# Shaping a nanobody interface against HpnK

Target, the hopanoid biosynthesis associated protein HpnK from Pseudomonadota: MREIIFSADDFGLTESVNEAVERAHREGVLGQASLMVAAPAAEDAVRRARMLPGLKVGLHLVLVDGDSLLGHARLPHITGPDGRFSTNQAALGVRYFFSPAARRELRAEIEAQFAAFADSGLDLHHADAHKHFLLHPTIARLMIEIGRRYGLKRLRVPAEPPAVMAALGERVTFGDRVLYAWTRLLRAQARGLEVPDQVFGLKWSGHVTAERIARLLPLVPEGRTEIYTHPATRRDEALVRLMPDYEHVAEFEALLARYRS

Starting nanobody (VHH): EVQLAESGGGLVEPGGSLRLSCAASGRNIELYDMGWGRQAPGKQRELVATISLKGIIKYVDSVKGRFTISRDNAKNTVYLQMNSLKPEDTAVYYCNAKSGPLSPKPTESWGQGTQVTVSS

The two are predicted to dock like this:
Amino acid sequence: MREIIFSADDFGLTESVNEAVERAHREGVLGQASLMVAAPAAEDAVRRARMLPGLKVGLHLVLVDGDSLLGHARLPHITGPDGRFSTNQAALGVRYFFSPAARRELRAEIEAQFAAFADSGLDLHHADAHKHFLLHPTIARLMIEIGRRYGLKRLRVPAEPPAVMAALGERVTFGDRVLYAWTRLLRAQARGLEVPDQVFGLKWSGHVTAERIARLLPLVPEGRTEIYTHPATRRDEALVRLMPDYEHVAEFEALLARYRS
Amino acid sequence: EVQLAESGGGLVEPGGSLRLSCAASGRNIELYDMGWGRQAPGKQRELVATISLKGIIKYVDSVKGRFTISRDNAKNTVYLQMNSLKPEDTAVYYCNAKSGPLSPKPTESWGQGTQVTVSS
Repeated sequence: MREIIFSADDFGLTESVNEAVERAHREGVLGQASLMVAAPAAEDAVRRARMLPGLKVGLHLVLVDGDSLLGHARLPHITGPDGRFSTNQAALGVRYFFSPAARRELRAEIEAQFAAFADSGLDLHHADAHKHFLLHPTIARLMIEIGRRYGLKRLRVPAEPPAVMAALGERVTFGDRVLYAWTRLLRAQARGLEVPDQVFGLKWSGHVTAERIARLLPLVPEGRTEIYTHPATRRDEALVRLMPDYEHVAEFEALLARYRS
Repeated sequence: EVQLAESGGGLVEPGGSLRLSCAASGRNIELYDMGWGRQAPGKQRELVATISLKGIIKYVDSVKGRFTISRDNAKNTVYLQMNSLKPEDTAVYYCNAKSGPLSPKPTESWGQGTQVTVSS
């Protein structure tokens, strides 16, 4: 049996993203969204979600290149003076792995993001991580440990099959194969949690167009498949700054398109 | 739902000191903006000191320099150190917790209060 779920990342980042999520759910194929609880438009996202009972909302855990919930005074080893996480994911990953002080702050922040989601009153459908930072073993462990206490049942581990991407004409590198193998190990370690059998949107991040979805759908394997996207109704100034290469509007339009099922 | 229990009130001479404690239960206060309010007889309750979940502290002018708010999230407790007490500080002091902005009904919880009396 084949089940395909369209999802949107960065829910809460801007009002243009939130509007796209609402419209793509009402008018298109979008079934779930991942909420950034510390992002500037998180309140707007939650208000919209309350009016969309069919939209499945989960936590988009932000631990890199984004706002922290607890701020610099509480997170001095993992955030800058502005309360934001560094954009340097590799440096943060090293710090999270080797620094006990950073790990204590990381644990506190992960706890706070799950708790803030719970305070919203929304049902915690799933969790994932901004920039796929759950691929980091320390983050994965803490996310699963803490998430279970908050009733987490579903986790996105972004296992994008290289064979399908090759069939679509994408170049598959040795690194892609190593990453895929790693994601399969992480799926095995997520005991008791529902994990998609495959995830698409990794190689095409920011460029999941209607044409690409149409080519992908006939090649989707058996099982549960998540296709994640980054939709917005406009390329507002914040999105241009944060994601200069993303085609947010095209991804939004792809969620409104009709596909042969 | 957070429940708040104040302690440490009492009778003190002008110029004296008291330390109020607020023990929270039911929820972790890490995500709450916490505070202390007071209500003198015949007056409305007023917040006099606040400490946000991020650690940002604010005081009203009448207590600035004399009162110190602090929080210990590990003990789920908030404190108010009151120094140089004046008769006009006489009031019932209440612990306050405000839920975060994502809550569907933003809630403000108050404890039952502890009496502080400053008299000669």

The site was a largely helical surface where small and greasy residues lay among charged ones. The binder's CDR1 met target Ala112, Ala115, Asp119 and Arg74, its CDR2 met the loop carrying Leu70 and Arg74, and its CDR3 reached toward Val37, Ala42 and Glu43. Residues are numbered sequentially along each chain, not by an antibody scheme. All structures and binding outcomes here were computed, and none came from an assay.

## CDR3 against the helices

Under the L102F edit, interaction with the target was predicted to be strongly disfavoured. Binder Leu102 had nestled among target Val37, Ala42, Glu43, Ala116 and Ser120, with a backbone hydrogen bond to Arg50. The variant could not be placed reliably, perhaps because a rigid ring was too bulky for that hollow.

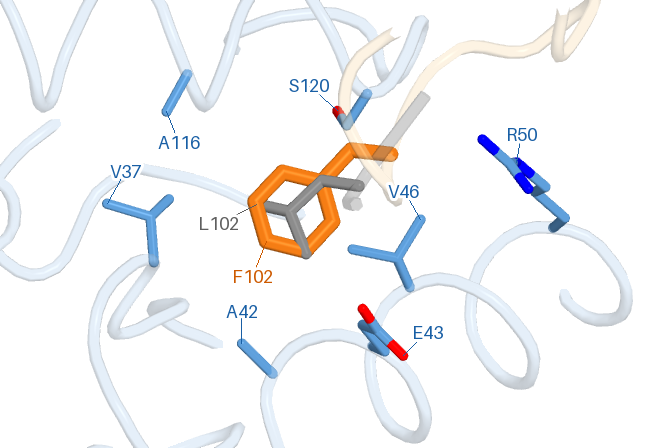
L102F beside target Val37, Ala42, Glu43 and Ala116, with the old side chain gray, the new one orange and target residues blue. Here and below, any dashes link polar atoms that lie close in one sampled model; the text counts only contacts that most of the models share.

With P104Y, the binder was predicted to bind more tightly, and this became the working design. Pro104 had rested on target Ser120. Tyr104 lay against Arg50 and Gly121 and formed a backbone-to-backbone hydrogen bond with Asp119, although binder Leu102 lost touch with Ala116 and Ser120. Aromatic rings pack well on arginine, and replacing proline frees a backbone NH, so both features may have helped.

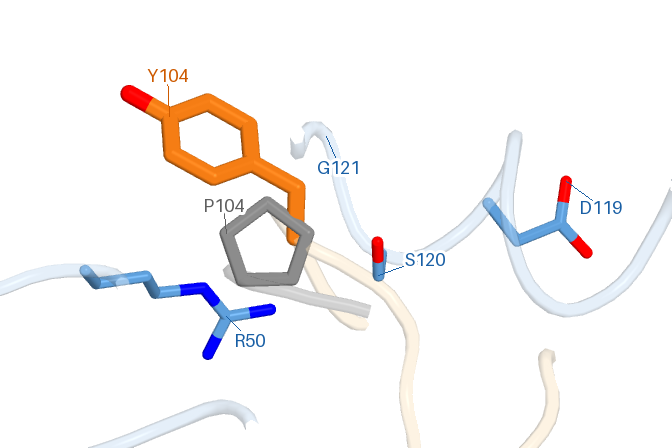
P104Y with target Arg50, Asp119, Ser120 and Gly121.

## Position 30 and its CDR3 partners

In the model, E30R+Y104P left the binder far worse at binding. Glu30 had formed a salt bridge with target Arg74, and arginine there would have faced a like charge. Proline also removed the ring that had lain on Arg50. No dependable complex emerged, and the two effects could not be separated.

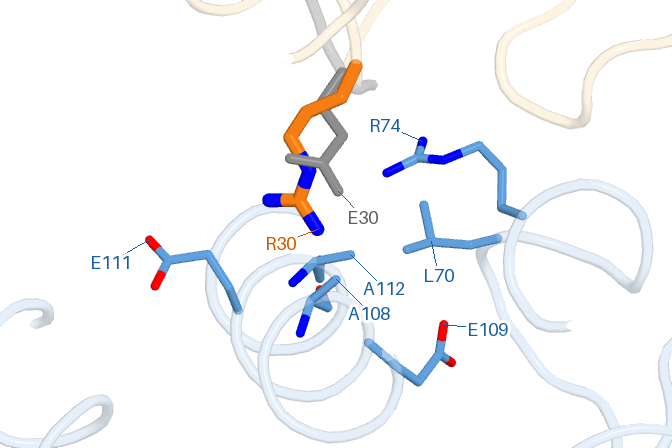
E30R, laid onto the earlier design's pose, near target Leu70, Arg74 and Glu111.

Following E30S+P101G, the target was expected to be bound far more weakly than by the working design. Serine gave up the salt bridge to target Arg74, while glycine removed the proline that had leaned on Glu43 and may have loosened CDR3. The variant's position was too uncertain to tell which mattered.

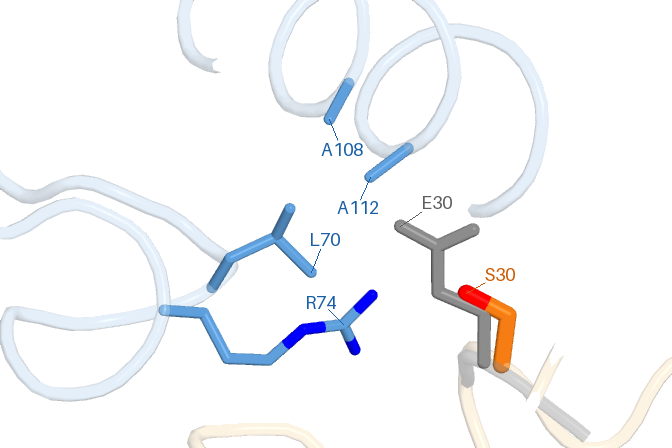
E30S near target Leu70, Arg74 and Ala112.

## The Leu70 loop and neighbouring contacts

Under L53F+G55W, the modelled interaction was favoured, and both edits were carried forward. Leu53 had touched only target Leu70, whereas Phe53 covered Leu69 too and made a backbone hydrogen bond to Arg74. Gly55 had made no lasting contact, but Trp55 settled on Ala73 and Arg74. Binder Glu30 stopped packing against Arg74 yet kept its salt bridge. The two rings plausibly buried more of this partly greasy loop, though neither was tested alone.

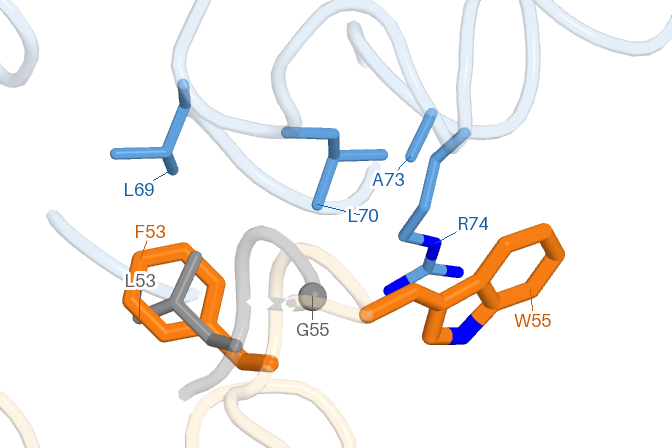
L53F+G55W with target Leu69, Leu70, Ala73 and Arg74.

With E30M+S103M, predicted binding tightened again, and the pair joined the working design. Met30 traded the Arg74 salt bridge for packing on target Glu111, showing that the bridge was dispensable in this setting. Ser103 had only grazed Arg50 and Asp119, while Met103 rested on Asp119. Elsewhere, binder Leu102 regained Ala116 and Tyr104 lost Gly121. Long, flexible methionines can lie along the carbon portions of charged side chains, which may explain the joint gain.

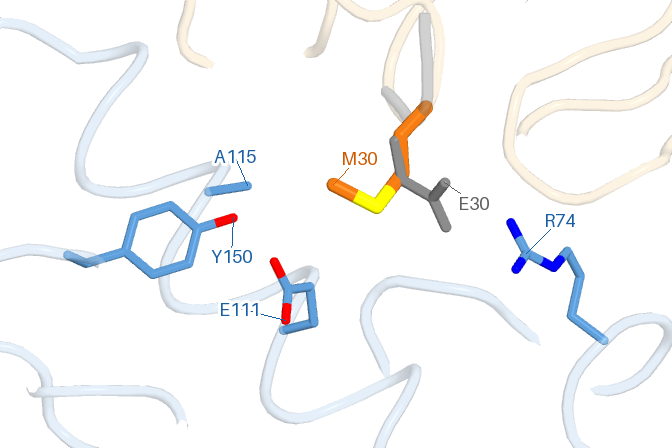
E30M with target Arg74, Glu111, Ala115 and Tyr150.

In the model, F53T+P101E made the binder much poorer at binding. Threonine was too small to replace the ring spanning target Leu69 and Leu70. Pro101 had by now only brushed Glu43 and Leu69, but glutamate could have brought a like charge near Glu43 and relaxed the loop. Without a credible complex, both explanations remained conjecture.

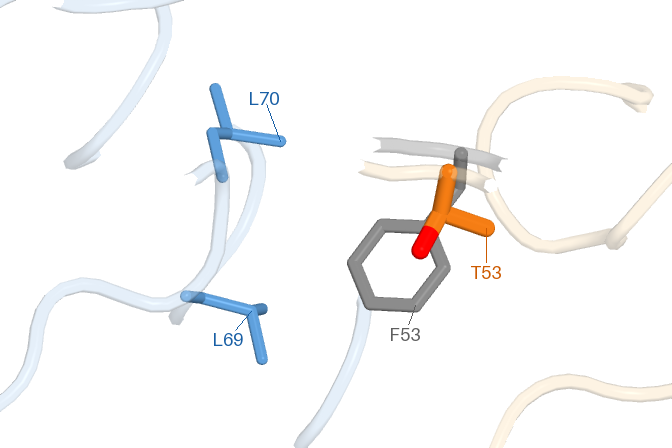
F53T, laid onto the earlier design's pose, beside target Leu69 and Leu70.

## CDR1 along the Ala115 helix

Following R27Y+L31V, the target was predicted to be bound much less well than by the working design. Arg27, originally salt-bridged to target Asp119, had become a marginal contact, while Leu31 sat on Ala115 and Ala116. Tyrosine removed a charge and valine shortened the reach to those alanines. The variant found no convincing placement, and neither edit could be singled out.

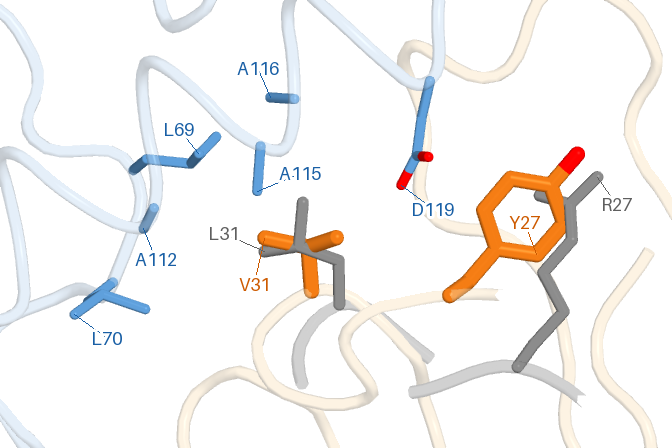
R27Y+L31V with target Ala112, Ala115, Ala116 and Asp119.

Under L31I, the computed interaction was strongly disfavoured. Ile31 retained leucine's contacts with target Ala115 and Ala116 and added Ala112 and Asp119, so the contacts did not explain the loss. Isoleucine branches closer to the backbone, which may have strained the fit. Touching more residues did not guarantee a better design.

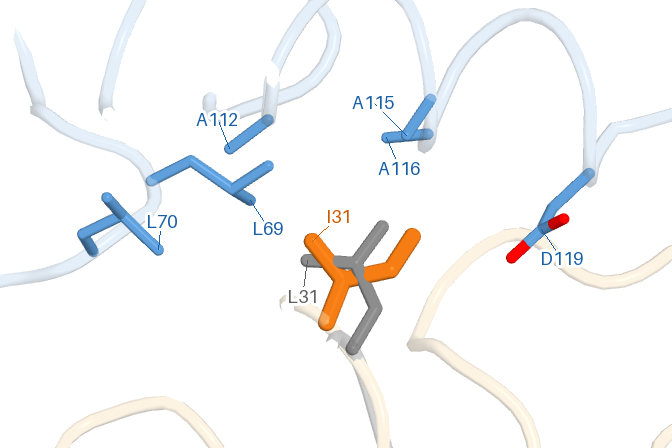
L31I with target Ala112, Ala115, Ala116 and Asp119.

With R27S+L102F, the binder was predicted to bind far less tightly. Serine removed the faint contact between Arg27 and target Asp119. Phenylalanine replaced a leucine enclosed by Val37, Ala42, Glu43, Val46 and Ala116, and no trustworthy complex resulted. Since L102F alone had behaved similarly, crowding there was the likelier cause, though R27S may have contributed.

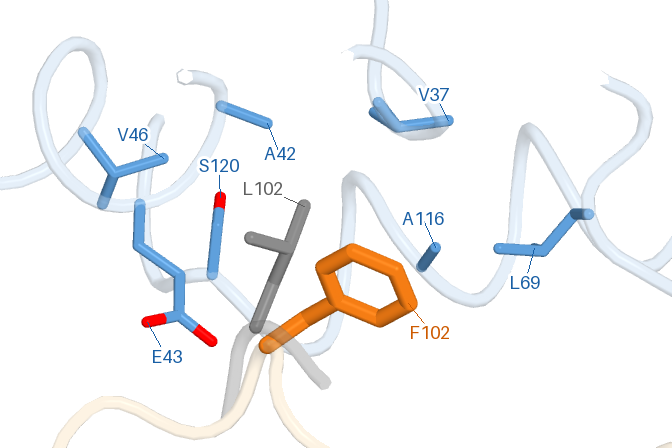
L102F with target Val37, Ala42, Glu43, Val46 and Ala116.

In the model, L31Y+K54G left binding far weaker. Tyrosine put a large polar ring where Leu31 had fitted against target Ala115 and Ala116, and glycine deleted the lysine chain that had lain on Leu70. Crowding or lost packing could have been responsible, but the variant's placement was too doubtful to say.

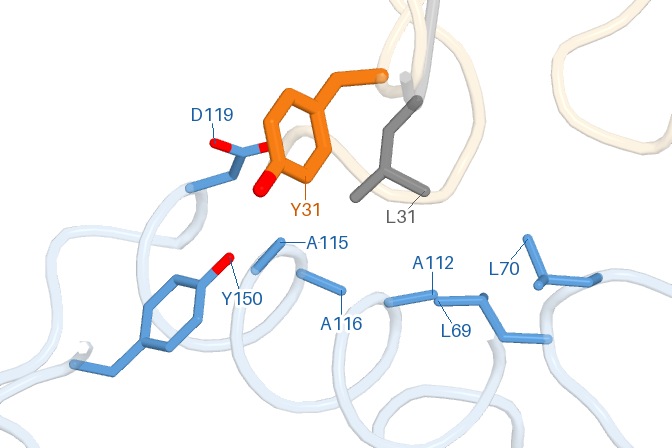
L31Y, laid onto the earlier design's pose, near target Ala112, Ala115 and Ala116.

## Position 104 beside Arg50

Following Y104S, the target was expected to be bound less well than by the working design. Tyr104 had packed on target Arg50 and hydrogen-bonded to the Asp119 backbone, whereas Ser104 merely skimmed Arg50, Asp119 and Ser120. Binder Leu31 picked up Leu69, apparently without compensating. A free backbone NH alone seemed insufficient.

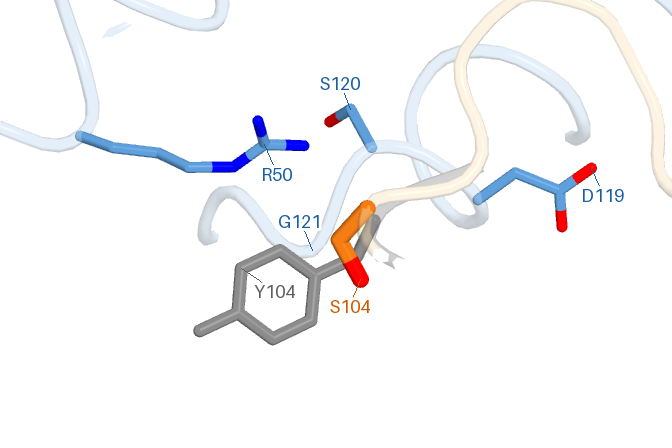
Y104S with target Arg50, Asp119 and Ser120.

Under Y104D, the predicted interaction was disfavoured. Asp104 kept both the packing on target Arg50 and the backbone bond to Asp119, and added a salt bridge to Arg50, while binder Phe53 lost Leu70. Charges are costly to strip of water, so the new pair may have been worth less than the ring.

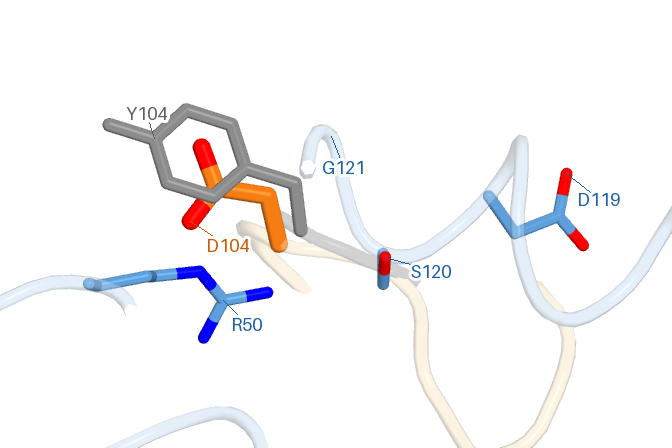
Y104D with target Arg50, Asp119 and Ser120.

With F53L+Y104P, the modelled binder held the target less tightly. Both edits restored starting residues. Leu53 hardly reached target Leu69, Leu70 and Arg74, where phenylalanine had made firm contact. Pro104 still touched Arg50 but lost the backbone bond to Asp119, and binder Leu102 regained its bond to Arg50. The decline fitted a preference for both rings without apportioning it.

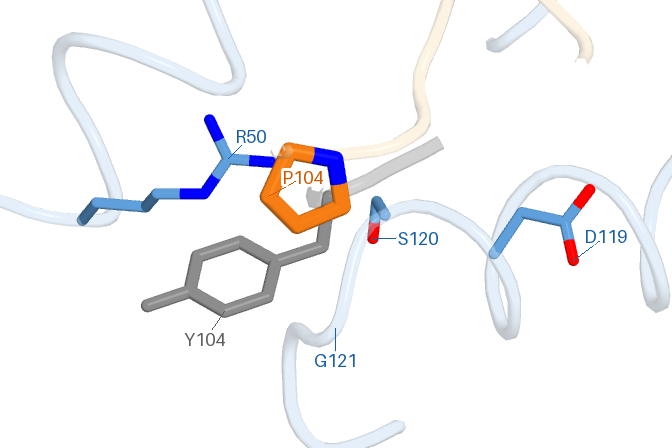
Y104P with target Arg50, Asp119 and Ser120.

## What the target asked of a binder

The best design carried E30M+L53F+G55W+S103M+P104Y. It was predicted to bind far better than the starting nanobody, with moderate confidence in its interface.

Final sequence: EVQLAESGGGLVEPGGSLRLSCAASGRNIMLYDMGWGRQAPGKQRELVATISFKWIIKYVDSVKGRFTISRDNAKNTVYLQMNSLKPEDTAVYYCNAKSGPLMYKPTESWGQGTQVTVSS

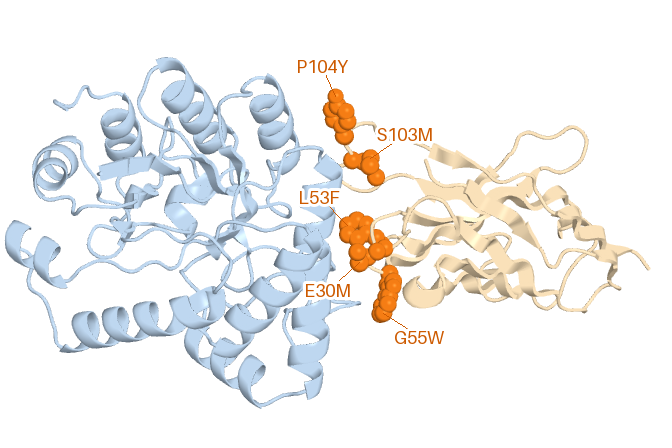
The whole final complex, with the target pale blue, the binder pale orange and side chains that differ from the start as orange spheres.

The predictions favoured leucine at binder position 31, on target Ala115 and Ala116, and at 102, in the hollow around Val37, Ala42 and Val46. They favoured aromatic rings at the more open positions: Phe53 and Trp55 together over the loop from Leu69 to Arg74, with Lys54 retained on Leu70, and Tyr104 against Arg50 with its backbone bonded to Asp119. Methionines at 30 and 103, supported only as a pair, supplied flexible packing on Glu111 and Asp119.

The clearest things to avoid were isoleucine at 31, phenylalanine at 102 and small polar residues at 104. Replacing Arg27 or Pro101 also fared badly, but only in combined edits. Overall, the predictions favoured well-shaped packing over extra salt bridges, even against the target's charged residues.